The nanobody described here covers a surface of the UPF0235 protein FP831_09825, from Chloroflexota, that runs from the exposed face of several strands, past a short loop, to a helix near the C-terminus. The surface mixes hydrophobic side chains with charged and polar ones. All structures and outcomes below come from a structural model, so the effects are plausible predictions that no experiment has checked.

The target sequence, which may be one domain of the protein, is: MRSDLDKAIIKIKLIPRSPRNEIVGAMADGTIKIKITAPPVDGQANQSVIKYLAETLKISYNNLEIISGKTSHNKLISISGIKQEAVNAFLQKHFSS

The starting nanobody is: QVQLQESGGGLVQPGGSLRLSCAASGSILYFNEVGWYRQDPGKGRELVALIKNDGSTNYAGSVKGRFTISRDNAKNTVYLEMSSLKPEDTAVYYCNAVLILVAFKREDFWGQGTQVTVSS

Here is the predicted structure of the unmutated complex.
């Protein structure tokens, strides 16, 4: 069961201008490679990845916040209302590779 | 960036008590475990105590019964209550936090250390 007090953090690398939204897999350092269709304009890519992750995790987009790397393809995202272990397991199930 | 800030070290007499604090920037709820290590000059760091995200704890044998690790999630702080301090407890104490990312990738975060000196 998820709690409003639970929090998780993920490291991602965005790959913009892709044919489809896709959670590709984990890099060697635990960074999650994510393809998005949005262009490499930071504001659009940021909104797109937050929406995509919220839909995938089945949580409100208000529970996600980019806490580092807003102008970078490498981002740190805080996720409220879900435990770290649950996020890790859920994302791993969605890896396309 | 995750940062850990230790405080509460100092000079204390044998038999005395100290409370060490480790405050995390952001949330300690991210971490699979948080703990305290200590180090004498020229030696490796040794585990003192740790607390896992499920609340379970583990202590080095040399401190069991004298030290208590606890956490306050609302303050994003982990504490080490040290009592019945001995000269052997003199060391630099480091806070460590462990994040387990996807694919079980371990990432460790360390504070700067705080000196504890037990001397009469």
């Amino acid at each position: 069961m998820r709690s409003d007090l639970d929090k998780a953090i993920i490291k991602i690398k965005l790959i913009p201008r892709s044919p489809r939204n896709e959670i590709v897999g984990a890099m060697a350092d635990g960074t999650i490679k994510i393809k998005i269709t949005a262009p490499p304009v930071d504001g659009q890519a940021n909104q797109s990845v937050i929406k995509y992750l919220a839909e995938t995790l089945k949580i409100s987009y208000n529970n996600l916040e980019i806490i580092s790397g807003k102008t970078s393809h490498n981002k740190l995202i805080s996720i409220s209302g879900i435990k770290q272990e649950a996020v890790n397991a859920f994302l791993q199930k969605h890896f396309s590779s | 960036q995750v940062q850990l800030q230790e405080s509460g070290g100092g000079l204390v007499q044998p038999g005395g008590s100290l409370r060490l604090s480790c405050a995390a920037s952001g949330s300690i709820l991210y971490f699979n475990e948080v703990g305290w290590y200590r180090q004498d000059p020229g030696k490796g760091r040794e585990l003192v105590a740790l607390i896992k995200n499920d609340g379970s704890t583990n202590y080095a044998g040399s401190v069991k019964g004298r030290f208590t690790i606890s956490r306050d999630n609302a303050k994003n702080t982990v504490y080490l209550e040290m009592s019945s301090l001995k000269p052997e407890d003199t060391a630099v104490y480091y806070c460590n936090a462990v994040l387990i990312l996807v694919a079980f990738k371990r990432e460790d975060f360390w504070g700067q250390g705080t000196q504890v000196t037990v001397s009469s």

Residues are numbered sequentially along each chain, without an antibody numbering scheme. At the outset, CDR1 lies along the target's strands, where binder Y30 packs against K7, A8 and I9 and forms a hydrogen bond with S78. In CDR2, N53 makes a hydrogen bond to the target's E85. CDR3 reaches across the site, with V102 between the target's strands and helix, K105 against its loop, and E107 in a salt bridge with its K11. Each step is compared with the working design, the best found up to that point.

The first step combines S27→R, L101→N and K105→R, and is expected to hurt. Binder S27 originally rests against the target's K7, L101 against G30, and K105 against D29 and G30. The variant has no reliable placement on the target, so its new contacts are unknown. Arginine at 27 may be repelled by the target lysine, and asparagine at 101 gives up hydrophobic surface, but these effects cannot be separated.

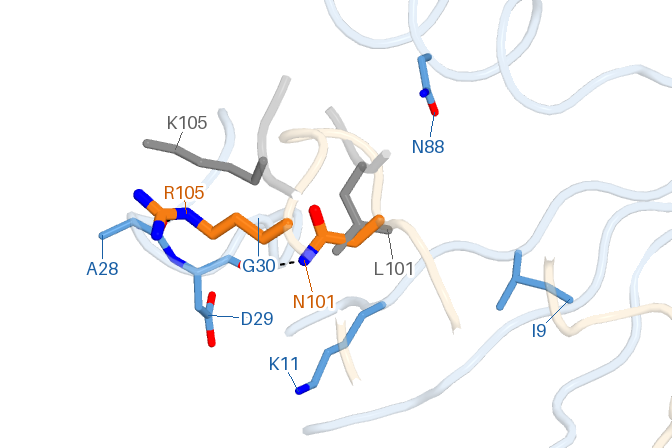
L101→N and K105→R near target I9, K11, D29 and G30, with old side chains in gray, new ones in orange and target residues in blue. These views use one predicted model apiece and draw its polar contacts as dashes; the text follows the consensus of the predictions, so the two can differ.

Next come N32→P, N53→H and A103→D, for a predicted loss. Binder N32 only grazes the target's E85, N53 forms a hydrogen bond with it, and A103 lightly touches Q92. The model cannot position the altered nanobody with confidence. Proline may distort CDR1, while aspartate brings a charge to the edge of the interface.

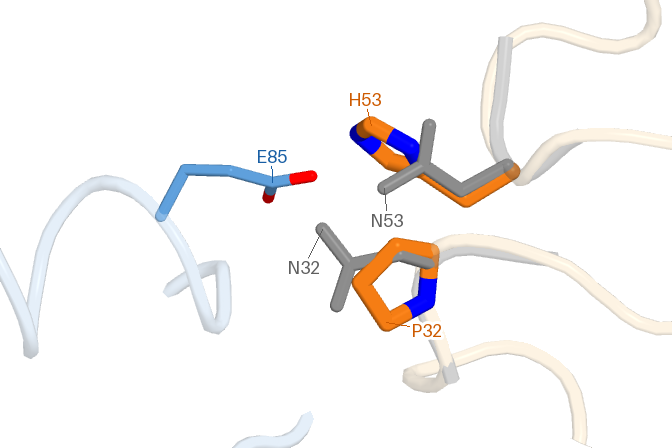
N53→H and N32→P near target E85, with the variant overlaid on the earlier pose.

The third step, Y30→S, L99→N and K105→N, is disfavored by the calculation. It removes the ring that covers the target's K7, A8 and I9, the leucine that meets I9 and Q84, and the long side chain beside the loop. No dependable pose remains, plausibly because short polar residues cannot cover the same surface.

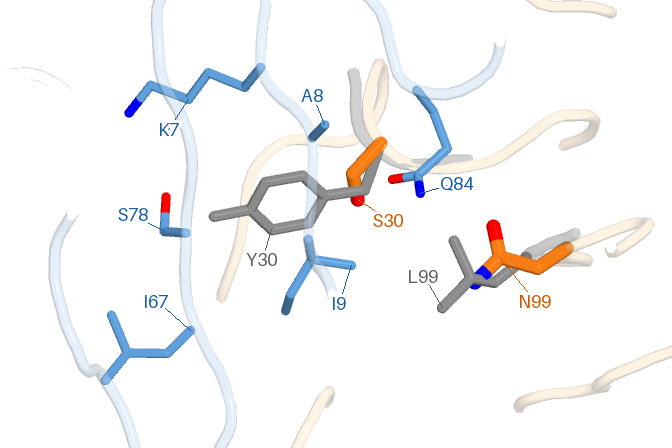
Y30→S and L99→N overlaid on the earlier pose, near target K7, I9, S78 and Q84.

With Y30→L and N53→S, the predicted effect is negative. Leucine stays hydrophobic but lacks tyrosine's flat ring and cannot supply its hydrogen bond to the target's S78, and serine may be too short to reach E85. The binding pose becomes uncertain, and the starting sequence remains the working design.

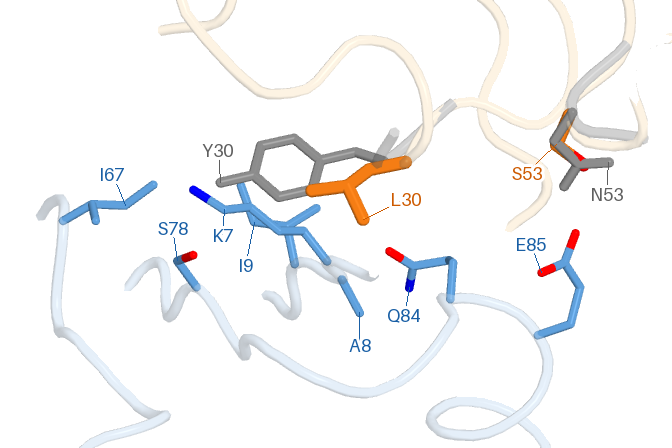
Y30→L and N53→S overlaid on the earlier pose, near target I9, S78 and E85.

The fifth step makes two changes in CDR3, I100→V and V102→Y, and gives a large predicted gain. Binder I100 has a backbone hydrogen bond to the target's N88, whereas V100 merely brushes Q84. Y102 meets the same target residues as the valine it replaces: A26, G30, I32, N88 and F95. A broad aromatic ring probably fills this largely hydrophobic patch between strands and helix more completely, although the step does not isolate it.

The rest of the interface also adjusts. Binder Y30 leaves the target's A8, packs against I67 and S78, and moves its hydrogen bond from S78 to E65. The bond between binder N53 and target E85 disappears, so it seems dispensable in this arrangement. Both changes enter the working design.

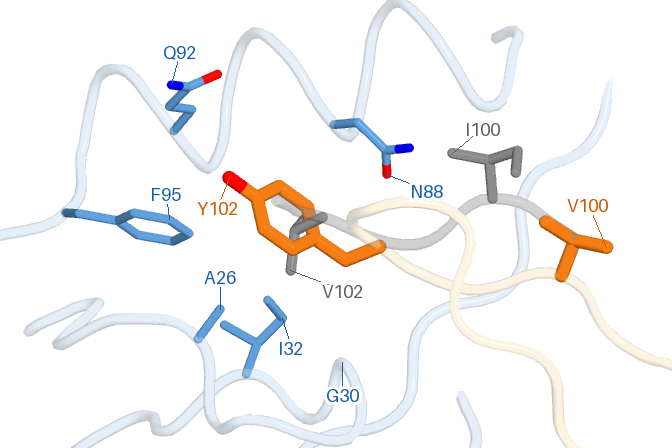
V102→Y and I100→V, with target A26, G30, I32, N88, Q92 and F95.

Y30→D together with K105→A is expected to hurt. D30 forms a salt bridge with the target's K7 and still touches I9 and I67, but loses the packing on S78 and the hydrogen bond to E65. A105 keeps contact with the target's D29 but no longer reaches G30. The new charge pair apparently fails to repay the lost coverage, and it also places an acid near the target's acidic E65.

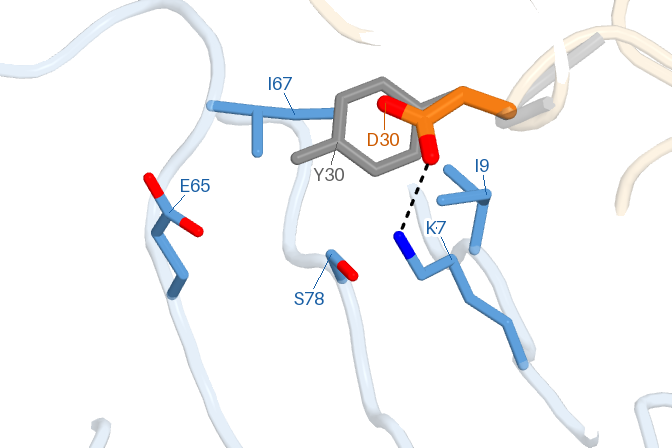
Y30→D among target K7, I9, E65, I67 and S78.

The calculation strongly disfavors the seventh step, V100→I, Y102→V and K105→L. The first two changes restore the starting residues, taking the ring out of the patch around the target's I32 and F95. The third removes a positive charge next to the target's D29. No trustworthy pose is found, and much of the loss may simply be the reversal of the earlier gain.

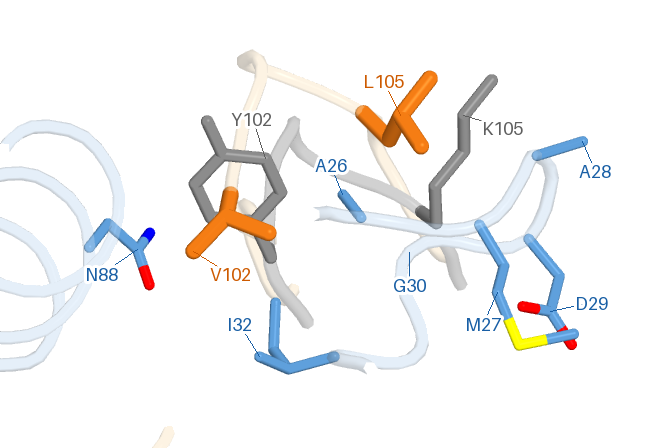
Y102→V and K105→L near target A26, D29, G30, I32 and N88.

A large predicted loss follows from Y30→L, Y102→T and F109→H. Both of the binder's interface tyrosines are replaced, one on the strands around the target's I9 and I67 and the other beside the helix, and the model no longer settles on a placement. Binder F109 has only marginal contact with the target's L76, so the tyrosines are the likelier cause.

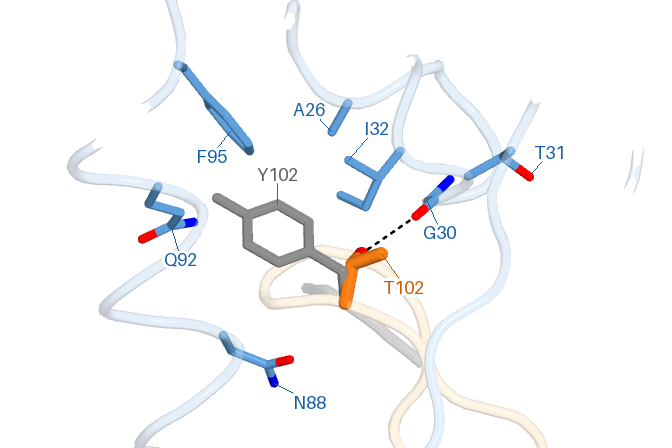
Y102→T with target A26, G30, I32, N88, Q92 and F95.

The ninth step pairs V100→I and Y102→V with K105→G, and its predicted effect is strongly negative. Glycine leaves no side chain to lie against the target's D29 and G30, and may loosen CDR3. The pose is again unresolved. Since leucine and glycine at 105 give similar outcomes, the shared reversions, or the loss of lysine itself, probably matter more than the replacement chosen.

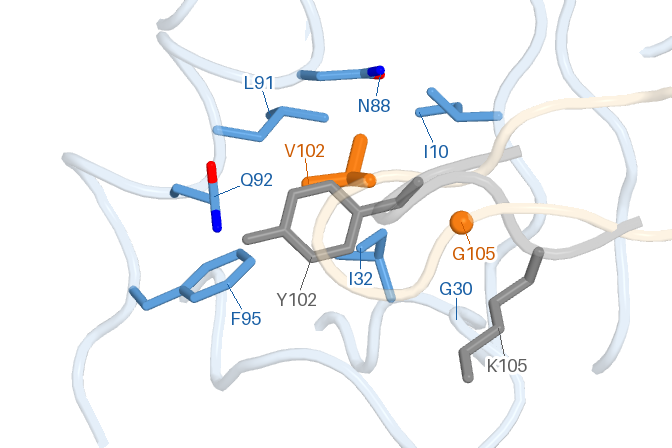
Y102→V and K105→G near target G30, I32, N88, L91 and F95.

L99→M, V100→L and D108→E are together expected to help. In the working design, binder L99 packs against the target's I9 and L76, while M99 keeps only L76. L100 lightly touches I9 in addition to Q84, and neither acid at 108 makes a lasting target contact. The clearest addition is elsewhere, as binder Y102 now also packs against L91 and Q92 of the target helix. The changes may let CDR3 seat its ring more fully, though none can be credited alone. All three are carried into the working design.

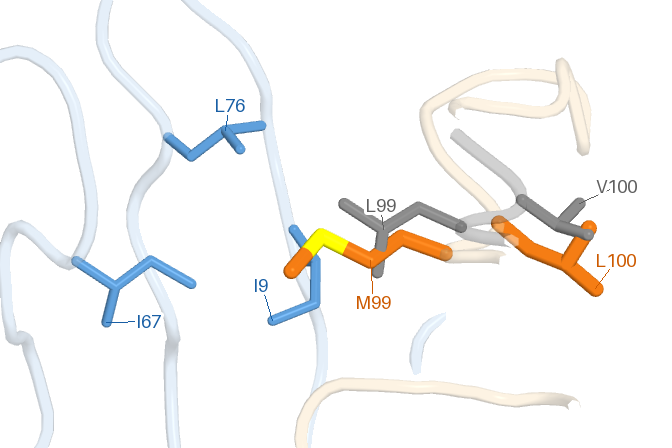
L99→M and V100→L near target I9, I67 and L76.

In the eleventh step, M99→K and E107→Q are expected to hurt considerably. Lysine puts a charge where methionine lies against the target's hydrophobic L76, and neutral glutamine cannot keep the salt bridge to K11. Both changes make the binder more positive opposite strands that already carry lysines, which may explain why no convincing pose emerges.

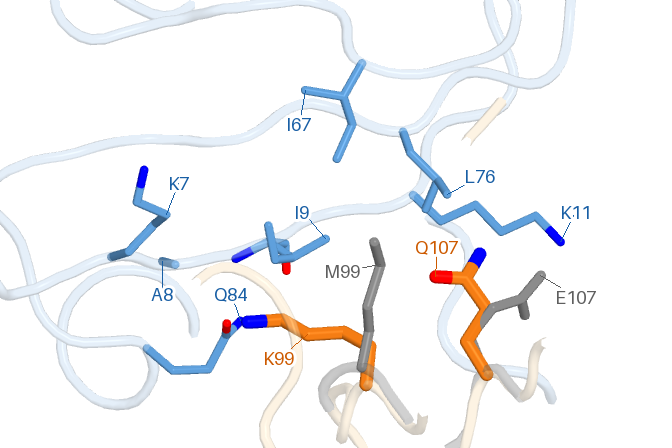
M99→K and E107→Q overlaid on the earlier pose, near target K7, I9, K11 and L76.

L101→Q, Y102→N and F109→V bring a large predicted loss. By this stage binder L101 packs against the target's I9 and K11, and Y102 spans the patch from A26 and I32 to L91 and F95. Amide side chains are probably poor substitutes on these mostly nonpolar surfaces, and valine may forfeit the light contact with the target's L76. The model cannot place this variant reliably.

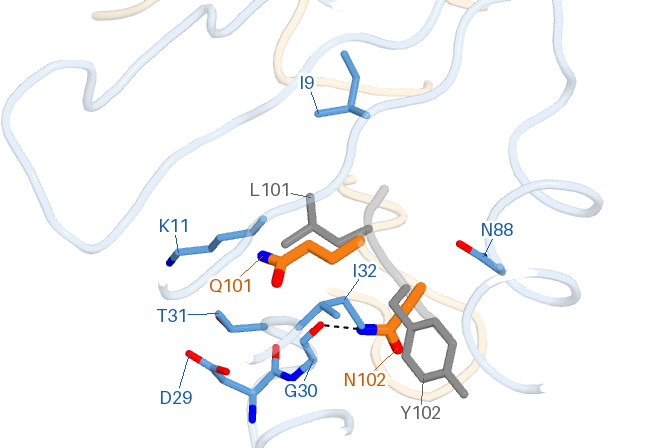
Y102→N and L101→Q near target I9, K11, G30, I32 and N88.

For Y30→W with F109→H, the predicted effect is about neutral. W30 retains packing on the target's K7, I9 and I67 but loses the contact with S78 and the hydrogen bond to E65. H109 grazes the target's L76 much as phenylalanine does. This suggests that a broad aromatic face at 30 matters more than the particular hydrogen bond, and that histidine at 109 is unlikely to explain the loss in the eighth step. The working design keeps Y30 and F109.

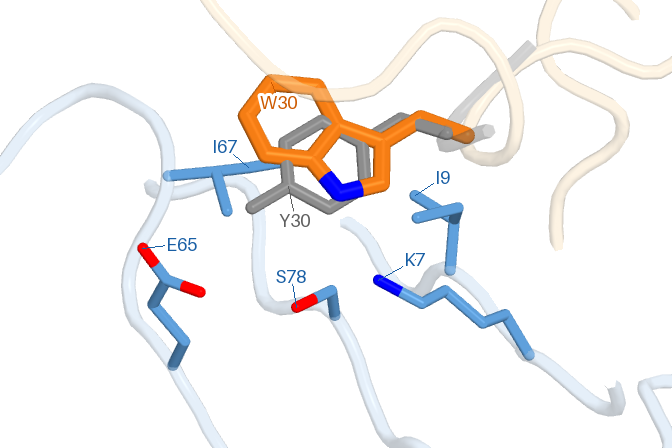
Y30→W among target K7, I9, E65, I67 and S78.

The fourteenth step, Y30→G, A103→L and F109→G, is heavily disfavored by the calculation. Glycine at 30 removes the whole side chain that covers the target's strands, and a second glycine may make CDR3 more mobile. Leucine adds bulk where binder A103 only just meets the target's N88. With no clear pose for the variant, these explanations remain tentative.

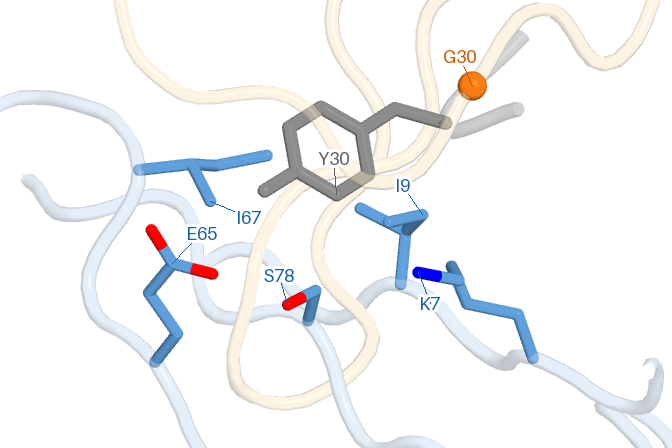
Y30→G overlaid on the earlier pose, with target K7, I9, E65, I67 and S78.

The predicted effect of L100→D and F109→Y is strongly negative. Here the contacts offer no explanation: D100 brushes the target's I9 and Q84 as leucine does, and Y109 remains at the edge of L76. One possibility is that a hydrophobic residue at 100 supports the shape of CDR3 and that a charge disturbs it, but the added hydroxyl at 109 may also contribute.

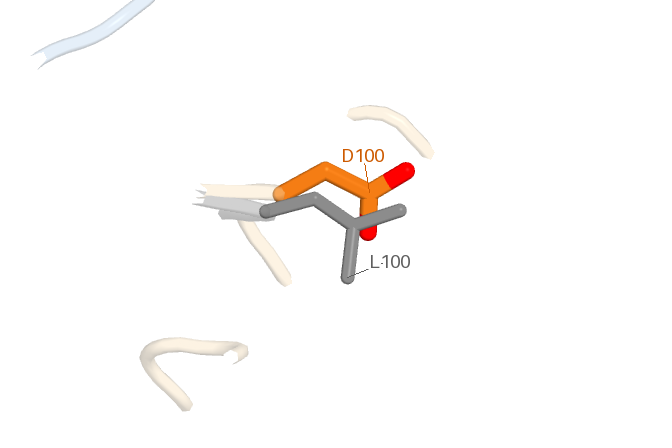
L100→D, with no target residue close enough to be drawn.

L100→F, L101→F and K105→W produce a large predicted loss. These rings replace a leucine that hardly meets the target, a leucine fitted against its I9 and K11, and the lysine beside its D29 and G30. The nanobody is left without a well-defined position. Crowding or the lost positive charge could be responsible, and aromatic bulk evidently is not favored everywhere in CDR3.

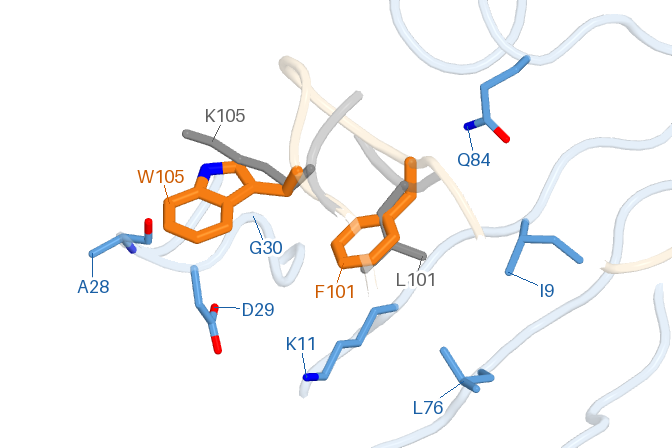
L101→F and K105→W near target I9, K11, D29 and G30.

The seventeenth step, L29→R, Y30→I and L101→E, is expected to hurt badly. Arginine brings a positive charge to a position that grazes the target's K7, and isoleucine removes the ring and hydroxyl from the strands. Glutamate at 101 could in principle pair with the target's K11, but it would also face hydrophobic I9. The model finds no credible pose, and these changes are not kept.

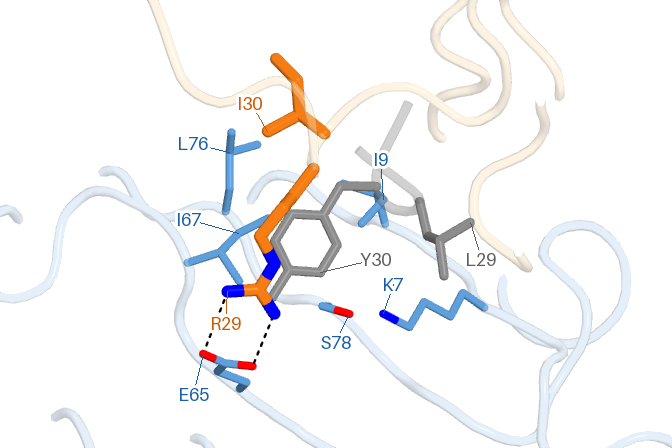
Y30→I and L29→R near target K7, I9, E65, I67 and S78.

The best design overall is the one reached in the tenth step, which differs from the start by L99→M, I100→L, V102→Y and D108→E. The calculation favors it over the starting nanobody by a wide margin, although confidence in its predicted interface is only moderate. That interface also includes a hydrogen bond from framework Q1 to the target's S68, and packing of binder F104 against the target's E85.

Its sequence is: QVQLQESGGGLVQPGGSLRLSCAASGSILYFNEVGWYRQDPGKGRELVALIKNDGSTNYAGSVKGRFTISRDNAKNTVYLEMSSLKPEDTAVYYCNAVMLLYAFKREEFWGQGTQVTVSS

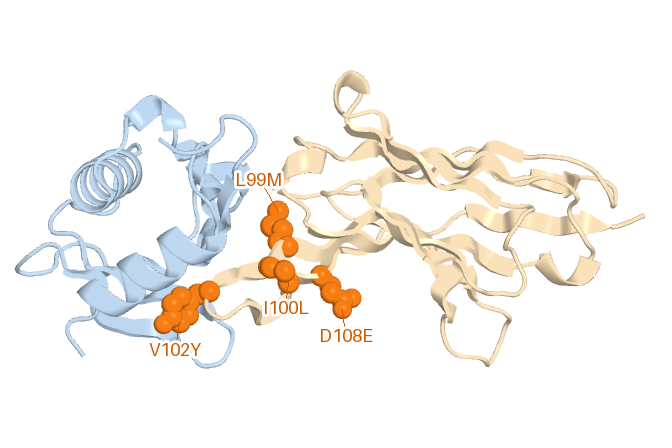
The final complex, with the target in pale blue, the binder in pale orange and the side chains that differ from the start as orange spheres.

Taken together, the predictions favor a binder that sets two aromatic rings on this target. Tyrosine at 102 occupies the patch formed by the target's A26, G30, I32, N88, L91, Q92 and F95. Tyrosine at 30 covers the target's K7, I9 and I67, and tryptophan appears to serve about as well. Between them, the favored design has hydrophobic, non-aromatic side chains at 99 to 101, with M99 on the target's L76 and L101 on its I9 and K11. It also keeps complementary charges, with E107 paired to the target's K11 and K105 beside its D29.

The predictions disfavor combinations that put small or non-aromatic residues at 30 or 102, polar or charged residues at 99 to 101, or further rings at 100, 101 and 105, as well as those that remove the charge at 105 or 107. Because every step changes several residues, these preferences are firmer as a pattern than as rules for any one position.